User: The target is the TnpV protein from Eubacteriales.

Target sequence: MDEKLIQAMHKAIAEGRTKIETTPTGWEIEYFEDEETGLWYPMFELEEEMEIEPSQVPYGMMWKEYLLENKRHEITTLVMTGELNKRMLEIQEMAENYKEKIVKQLLEEQPMPPSDKTLERASHLAHIHQIAEEMTIKDIIEKVV

Starting minibinder: MLDYSDKEYQKMFIRFMNLVYKRAKKKGFDVEEMLEEGYEAFEKFLKDGDYDELDEVVIKLIK

Backbone model:
């Protein structure tokens, strides 16, 4: 969030540096003057969109990048409705649950090596997780909007 | 999703223009130029249902 932009708006409101203009569609839109730029901007919505730390949602970020490259109308709509960040969190959770399910299925089909084979067990688990990740990308990231 | 009320389109417009302002400043784009481009793109979307210019603006800003 950019607190300086919000403060610039609140200051403009307090100082009466606002105006209302009508769009060709007949909408009356209220603007404030940002004194740093001298430009007029539409009033910010008071309701803030959720903030997301990208490092906490790696599958959500992959999904966002996939939409940017392959589903442009869909991501544009999500942006316009203010639902992109909420959806990113939903996709992250869905992908994590799916991957956990796939790991369990793969381990039933390809059980862990005996408990005294520490290096082989680690290598096997890494392989299982790699396959599960590839399936998660294919089945969730590249399919769910 | 294809059809929204007039009030919903107004809310989308305000949200979109706020995004243009915030992201253009953060990315170092020419803010006035991006606001004009965004306004024209949104107007074309409202008039013709044409996403092409709107998609381009959104992608620049959120990529």
């Amino acid at each position: 969030m950019d607190e300086k932009l919000i403060q610039a708006m609140h200051k403009a409101i307090a100082e009466g540096r606002t105006k209302i203009e009508t769009t060709p569609t007949g909408w009356e839109i209220e603007y404030f003057e940002d004194e740093e730029t001298g430009l007029w901007y539409p009033m910010f919505e008071l309701e803030e969109e959720m903030e997301i730390e990208p490092s906490q949602v790696p599958y959500g970020m992959m999904w966002k990048e996939y939409l940017l490259e392959n589903k442009r109308h869909e991501i544009t709509t999500l942006v316009m409705t203010g639902e992109l960040n909420k959806r990113m969190l939903e996709i992250q959770e869905m992908a994590e649950n799916y991957k956990e399910k796939i790991v369990k299925q793969l381990l039933e089909e390809q059980p862990m090596p005996p408990s005294d084979k520490t290096l082989e067990r680690a290598s096997h688990l890494a392989h299982i997780h790699q396959i599960a990740e590839e399936m998660t990308i294919k089945d969730i990231i590249e399919k769910v909007v | 999703m294809l059809d929204y009320s007039d009030k919903e389109y107004q809310k989308m417009f305000i949200r979109f223009m706020n995004l243009v302002y915030k992201r253009a400043k953060k990315k170092g784009f020419d803010v006035e130029e991006m606001l004009e481009e965004g306004y024209e793109a949104f107007e074309k979307f409202l008039k013709d249902g044409d996403y092409d210019e709107l998609d381009e603006v959104v992608i620049k800003l959120i990529k």

Model: Every structure and outcome here is predicted, and none comes from measurement.

User: For the first round, is N18M/L19M/K25R bad news for binding?

Model: No, it is predicted to be neither good nor bad, so the starting design remains the parent, the best so far, on which each round builds. Binder M18 keeps the contact with target F44 and adds L5, while binder M19 settles against target V79. However, binder R25 lies near the target's like-charged K4, so repulsion may offset the added hydrophobic packing.

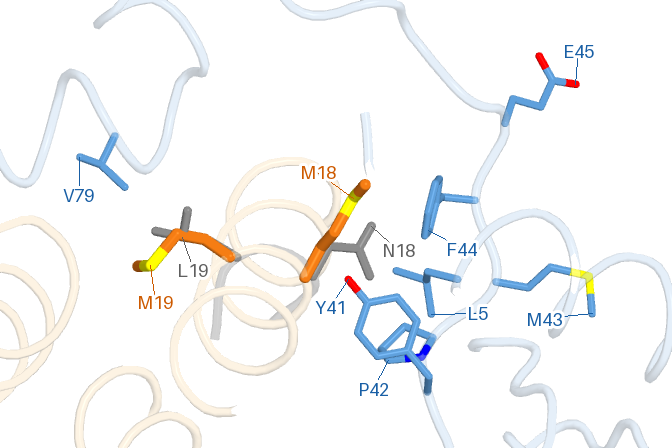
N18M/L19M near target L5, F44 and V79, with old side chains gray, new ones orange and target residues blue. These views use one predicted model apiece and draw its polar contacts as dashes; only those that persist from model to model count as bonds in the text.

User: With Y9V/V58K/I62W, is binding tightened or loosened?

Model: Greatly loosened, by the look of the prediction, with no reliable bound arrangement. In the parent, Y9 rests on target W27, V58 on target T76 and V79, and I62 on target K64, L68 and I75. Putting a charge and a bulky ring against that largely nonpolar helical surface could be costly, as could shrinking binder Y9.

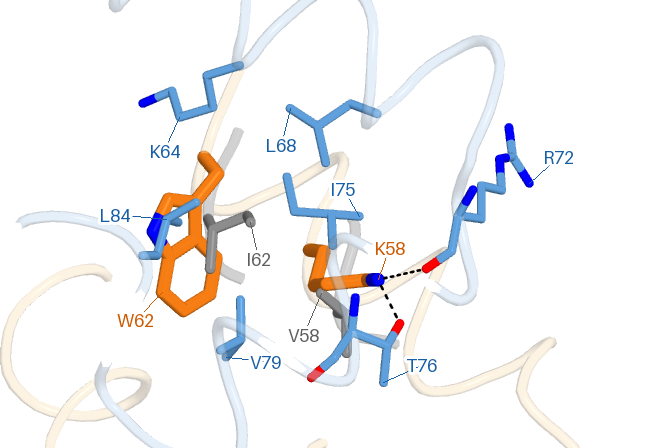
V58K/I62W beside target K64, L68, I75, T76 and V79.

User: Weaker or stronger: the binder with R15M/K26R/V31F?

Model: Weaker, as modelled. R15, in the binder's first helix, hydrogen-bonds to the backbone of target M80 and lies against T81 and G82. Methionine cannot donate that side-chain bond and only grazes the patch, and the binder shifts. Binder R26 and F31 make no lasting contact, so the lost bond is a plausible cause.

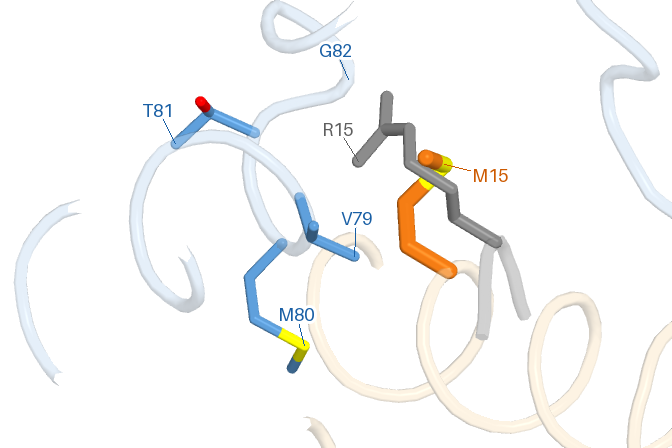
R15M beside target V79, M80, T81 and G82.

User: What's the effect of Y9F/Q10Y/I14V on binding?

Model: Negative, by prediction. Binder Y10 keeps target W27 and I29 and adds a hydrogen bond to the E30 backbone, while binder V14 trades target I29 and E45 for M43 and F44. But binder F9 hardly reaches target W27, and binder D6 loses its hydrogen bond to that ring. A looser hold on the tryptophan may outweigh the gains.

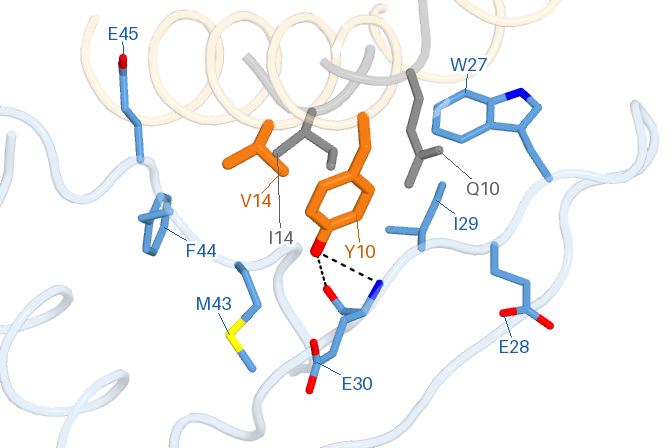
Q10Y/I14V with target W27, I29, E30, M43 and F44.

User: I only have budget for variants that improve binding. Does M12L/L35S/E56R qualify?

Model: It doesn't; predicted binding falls sharply. Binder L12 still meets target M80, but the small, polar S35 gives up leucine's packing against target Y41. E56R removes a salt bridge to target R72 and reverses the charge that suited it. Either loss could contribute.

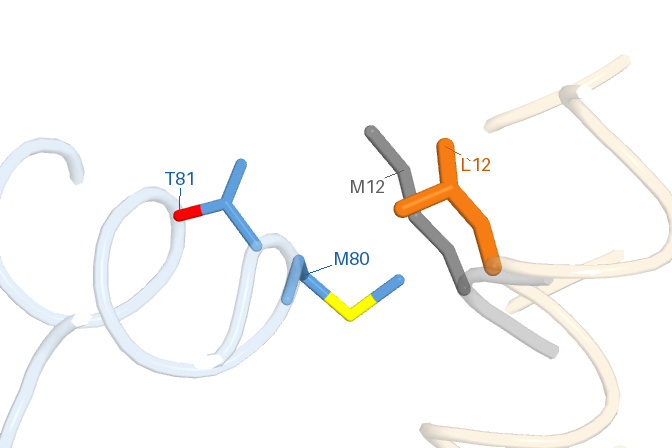
M12L next to target M80 and T81.

User: Is the R15E/F42M/V58G variant going to bind worse?

Model: Yes, far worse in the prediction, which leaves the complex too uncertain to read new contacts. The replacements remove the binder's hydrogen-bond donor to the target M80 backbone, its ring against target W27 and M80, and its valine against target T76 and V79. Glycine may also destabilize the binder's third helix.

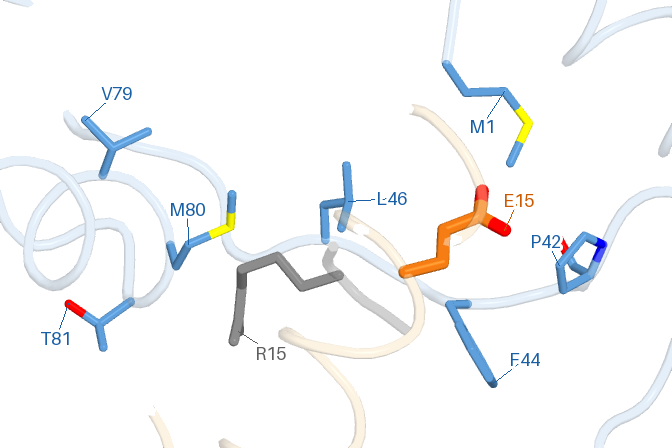
R15E with target V79, M80 and T81.

User: Is Q10K/E43L/I62L bad news for binding?

Model: No, the prediction is good news, and this becomes the parent. Binder K10 retains target W27 and I29 and hydrogen-bonds to the E28 backbone. Binder L43 packs against target P24, which glutamate only brushed, and a nonpolar side chain plausibly suits that proline ring. Binder L62 keeps target L68 but lets go of K64 and I75, while binder K11 gains a salt bridge to target E47. No single replacement can take the credit.

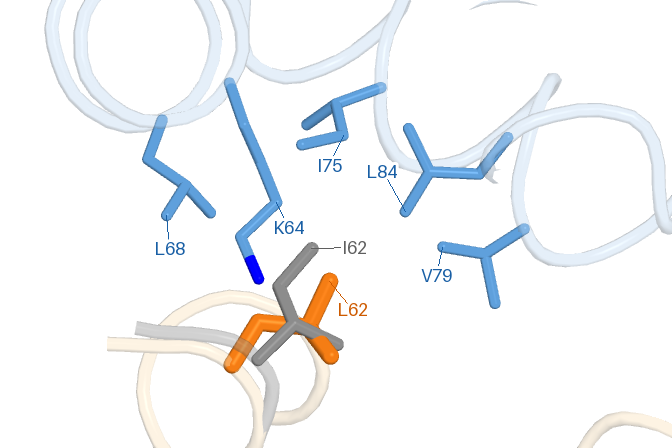
I62L near target K64, L68 and I75.

User: With M12Y/Y21F/V31F on this new parent, is binding tightened or loosened?

Model: Loosened, going by the prediction. Binder Y12 keeps target M80 and adds T81, while binder F21 and F31 retain their partners around target Y41. Elsewhere, binder L35 loses target Y41 and binder L54 loses target M80. The added bulk may disturb neighbors, but the contacts offer no clear explanation.

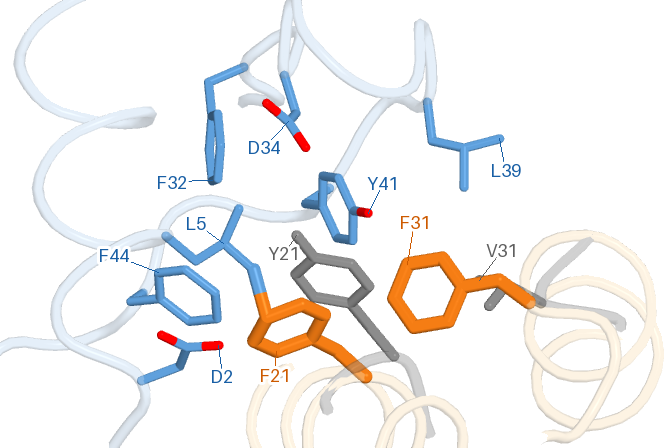
Y21F/V31F among target L5, L39, Y41 and F44.

User: Weaker or stronger: the binder with M12I/F13W/L46I?

Model: It is expected to be weaker. Binder I12 still meets target M80, and binder W13 still meets target W27 and I29. But I46, in the binder's second helix, loses target W27, as does binder D6. Isoleucine branches closer to the backbone than leucine, and that shape, or the larger ring at position 13, may fit this patch less well.

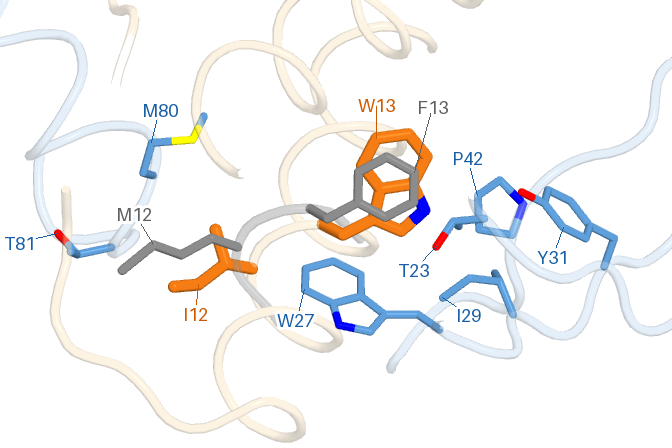
M12I/F13W with target W27, I29 and M80.

User: What's the effect of Y9F/F45Y/Y51R?

Model: Negative, as computed. Binder F9 stays on target W27, but F45Y adds a hydroxyl and loses target M80. Binder R51 hydrogen-bonds to target T76, T77 and the H73 backbone, yet gives up tyrosine's packing on T76, and binder D55 stops packing against target R72 and H73. The extra polar bonds apparently do not make up for the altered packing.

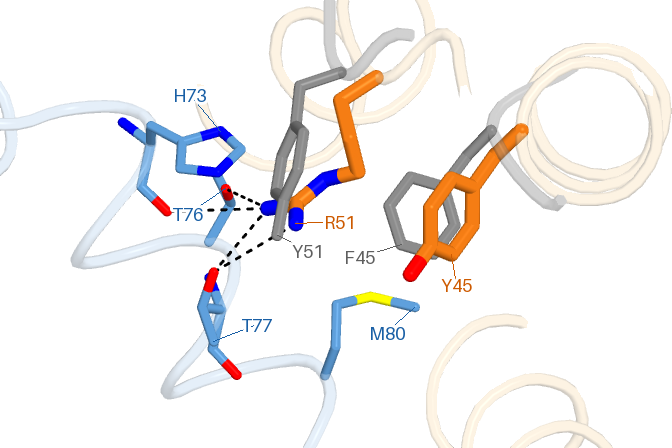
F45Y/Y51R beside target H73, T76, T77 and M80.

User: My budget covers only improvements. Does K10E/F13I/D55E qualify?

Model: It doesn't; modelled binding drops steeply. Binder E10 loses target I29 and the bond to the E28 backbone, and may be repelled by that acidic stretch. Binder I13 leaves target W27 and scarcely reaches I29, suggesting the aromatic ring matters. Binder E55 keeps its hydrogen bond to target H73 but loses the one the shorter aspartate makes to T76.

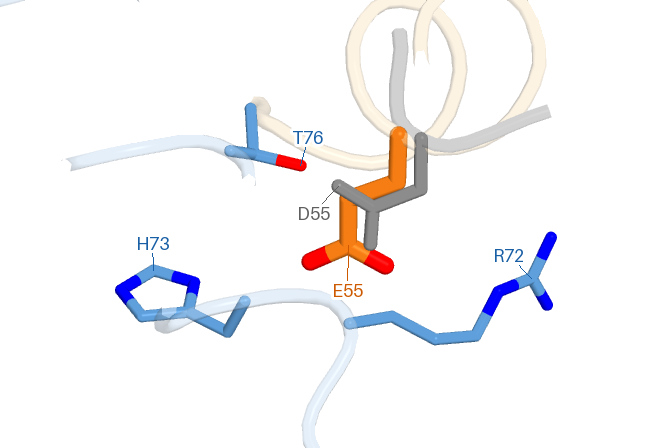
D55E beside target R72, H73 and T76.

User: Is Y9F/V58K/L62I going to bind worse?

Model: Yes, it is predicted to be much worse, with no dependable placement on the target. The parent's Y9, V58 and L62 touch target W27, T76 and L68, respectively. Every variant replacing binder V58 has failed this way, which suggests a need for a compact hydrophobic residue there, although none changes it alone.

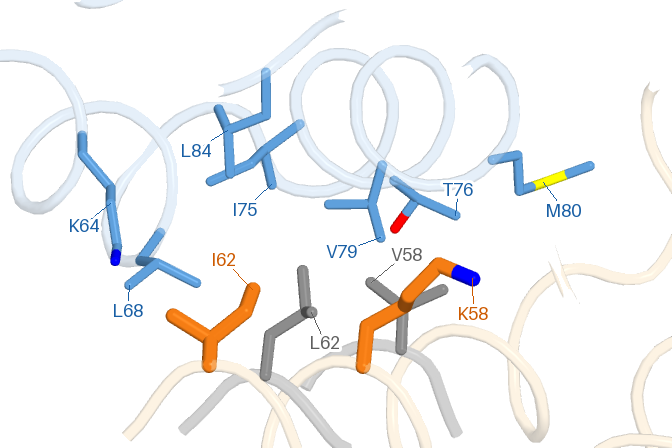
V58K/L62I near target L68, I75, T76 and V79.

User: Is Y9V/M12Q/F42L bad news for binding?

Model: Yes, the prediction is bad news. Binder V9 still touches target W27, and binder Q12 and L42 still touch target M80. Smaller or more polar side chains may cover these hydrophobic residues less fully. Binder D6 also stops packing against target W27, and binder I14 loses target I29 and E45.

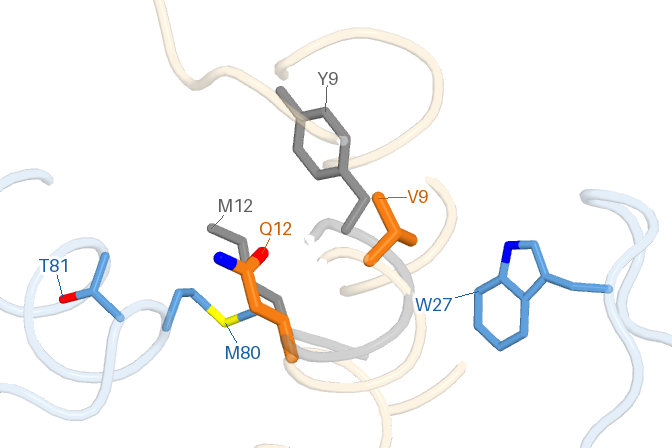
Y9V/M12Q with target W27, M80 and T81.

User: Does M17R/K25R/E32M tighten or loosen binding?

Model: It loosens it, as modelled. Binder R17 gains packing on target P42, and binder M32 stays on target L39. K25R abandons target L5 and a salt bridge with D34 for one with D2. Meanwhile, binder K11 loses its bridge to target E47, and binder K10 and I14 leave target I29, so the cost may lie further along the first helix.

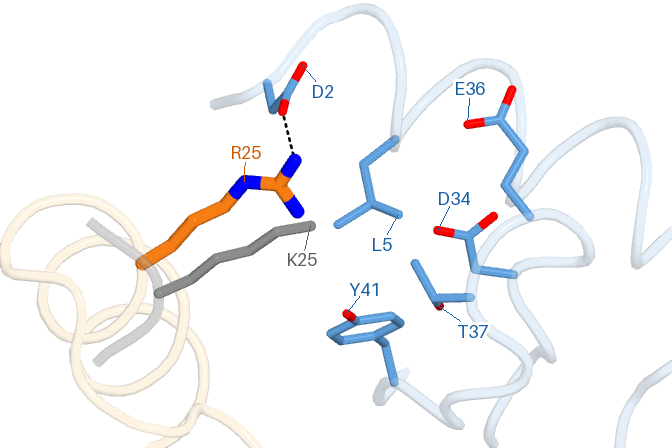
K25R near target D2, L5 and D34.

User: Weaker or stronger: the binder with R15N/E32K/Y39T?

Model: Stronger, by prediction, so it becomes the parent. Binder N15 preserves the hydrogen bond to the target M80 backbone, though arginine's salt bridge to target E47 goes. Binder K32 leaves target L39, lies against L5 and Y41, and forms salt bridges with D34 and E36, an acidic patch that should suit lysine better than glutamate. Binder position 39 makes only glancing contact either way.

The binder also shifts, gaining packing on target P42, F44 and L46 while losing hydrogen bonds to W27 and E28, so the gain may extend beyond the new charge pairs.

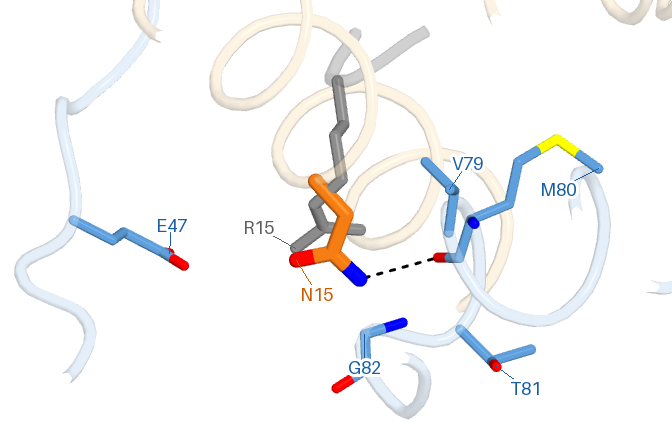
R15N beside target E47, M80, T81 and G82.

User: And the effect of K22R/K32R/L46F on that parent?

Model: Negative, according to the prediction. Binder R22 keeps its bond to the target E47 backbone and adds a salt bridge to E49. However, binder R32 loses the bridge to target E36, and binder F46 keeps target T25 and W27 but loses T23 and P24. Shape seems to matter even when charge or hydrophobicity is conserved.

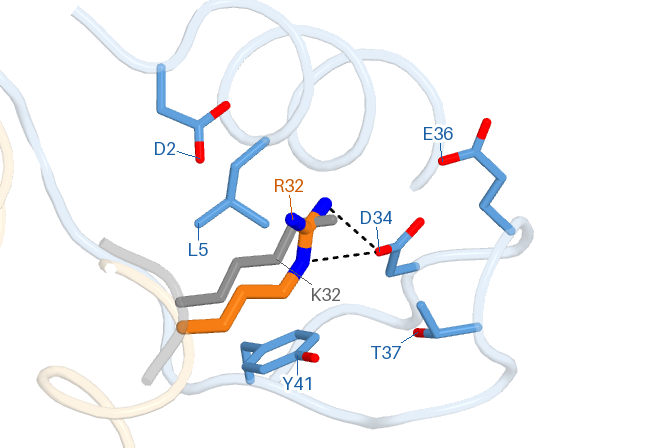
K32R among target L5, D34, E36 and Y41.

User: Which design is best overall?

Model: The one carrying Q10K/E43L/I62L and R15N/E32K/Y39T, which is predicted to bind far better than the start, with a confidently modelled interface.

Final sequence: MLDYSDKEYKKMFINFMNLVYKRAKKKGFDVKEMLEEGTEAFLKFLKDGDYDELDEVVIKLLK

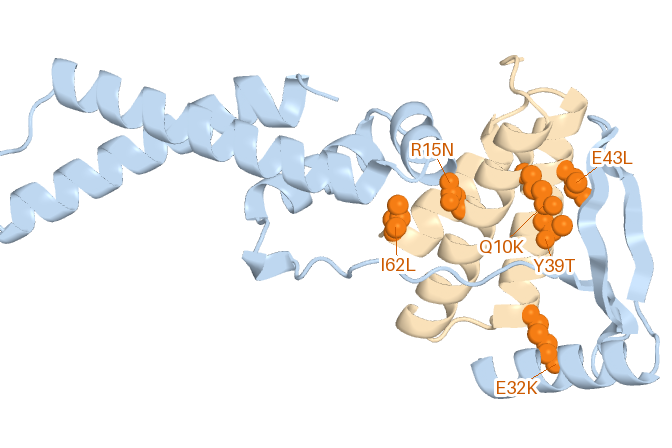
The whole final complex, with the target pale blue, the binder pale orange and side chains that differ from the start as orange spheres.

User: What does this target want from a binder?

Model: The predictions favor hydrophobic cover for target W27, from binder Y9, F13, F42 and L46, and for target M80, from binder M12, F42, F45 and L54. Along the target's helical surface from L68 to T77, they favor the binder's aromatic Y51, compact V58 and aliphatic I59 and L62, with acidic D55 and E56 facing target H73 and R72.

Around that core, they favor a hydrogen-bond donor at binder position 15 for the target M80 backbone, leucine at 43 near target T23 and P24, and lysine at 10 against target W27. Binder lysines at 11 and 32 complement target E47 and the D34 and E36 pair, respectively.

Because replacements come in groups, each preference is an inference. The predictions argue most against lysine or glycine at binder position 58, and also against reversing the charge at 56, losing the donor at 15, trimming the rings around target W27, or assuming that a similar side chain will do at 32 or 46.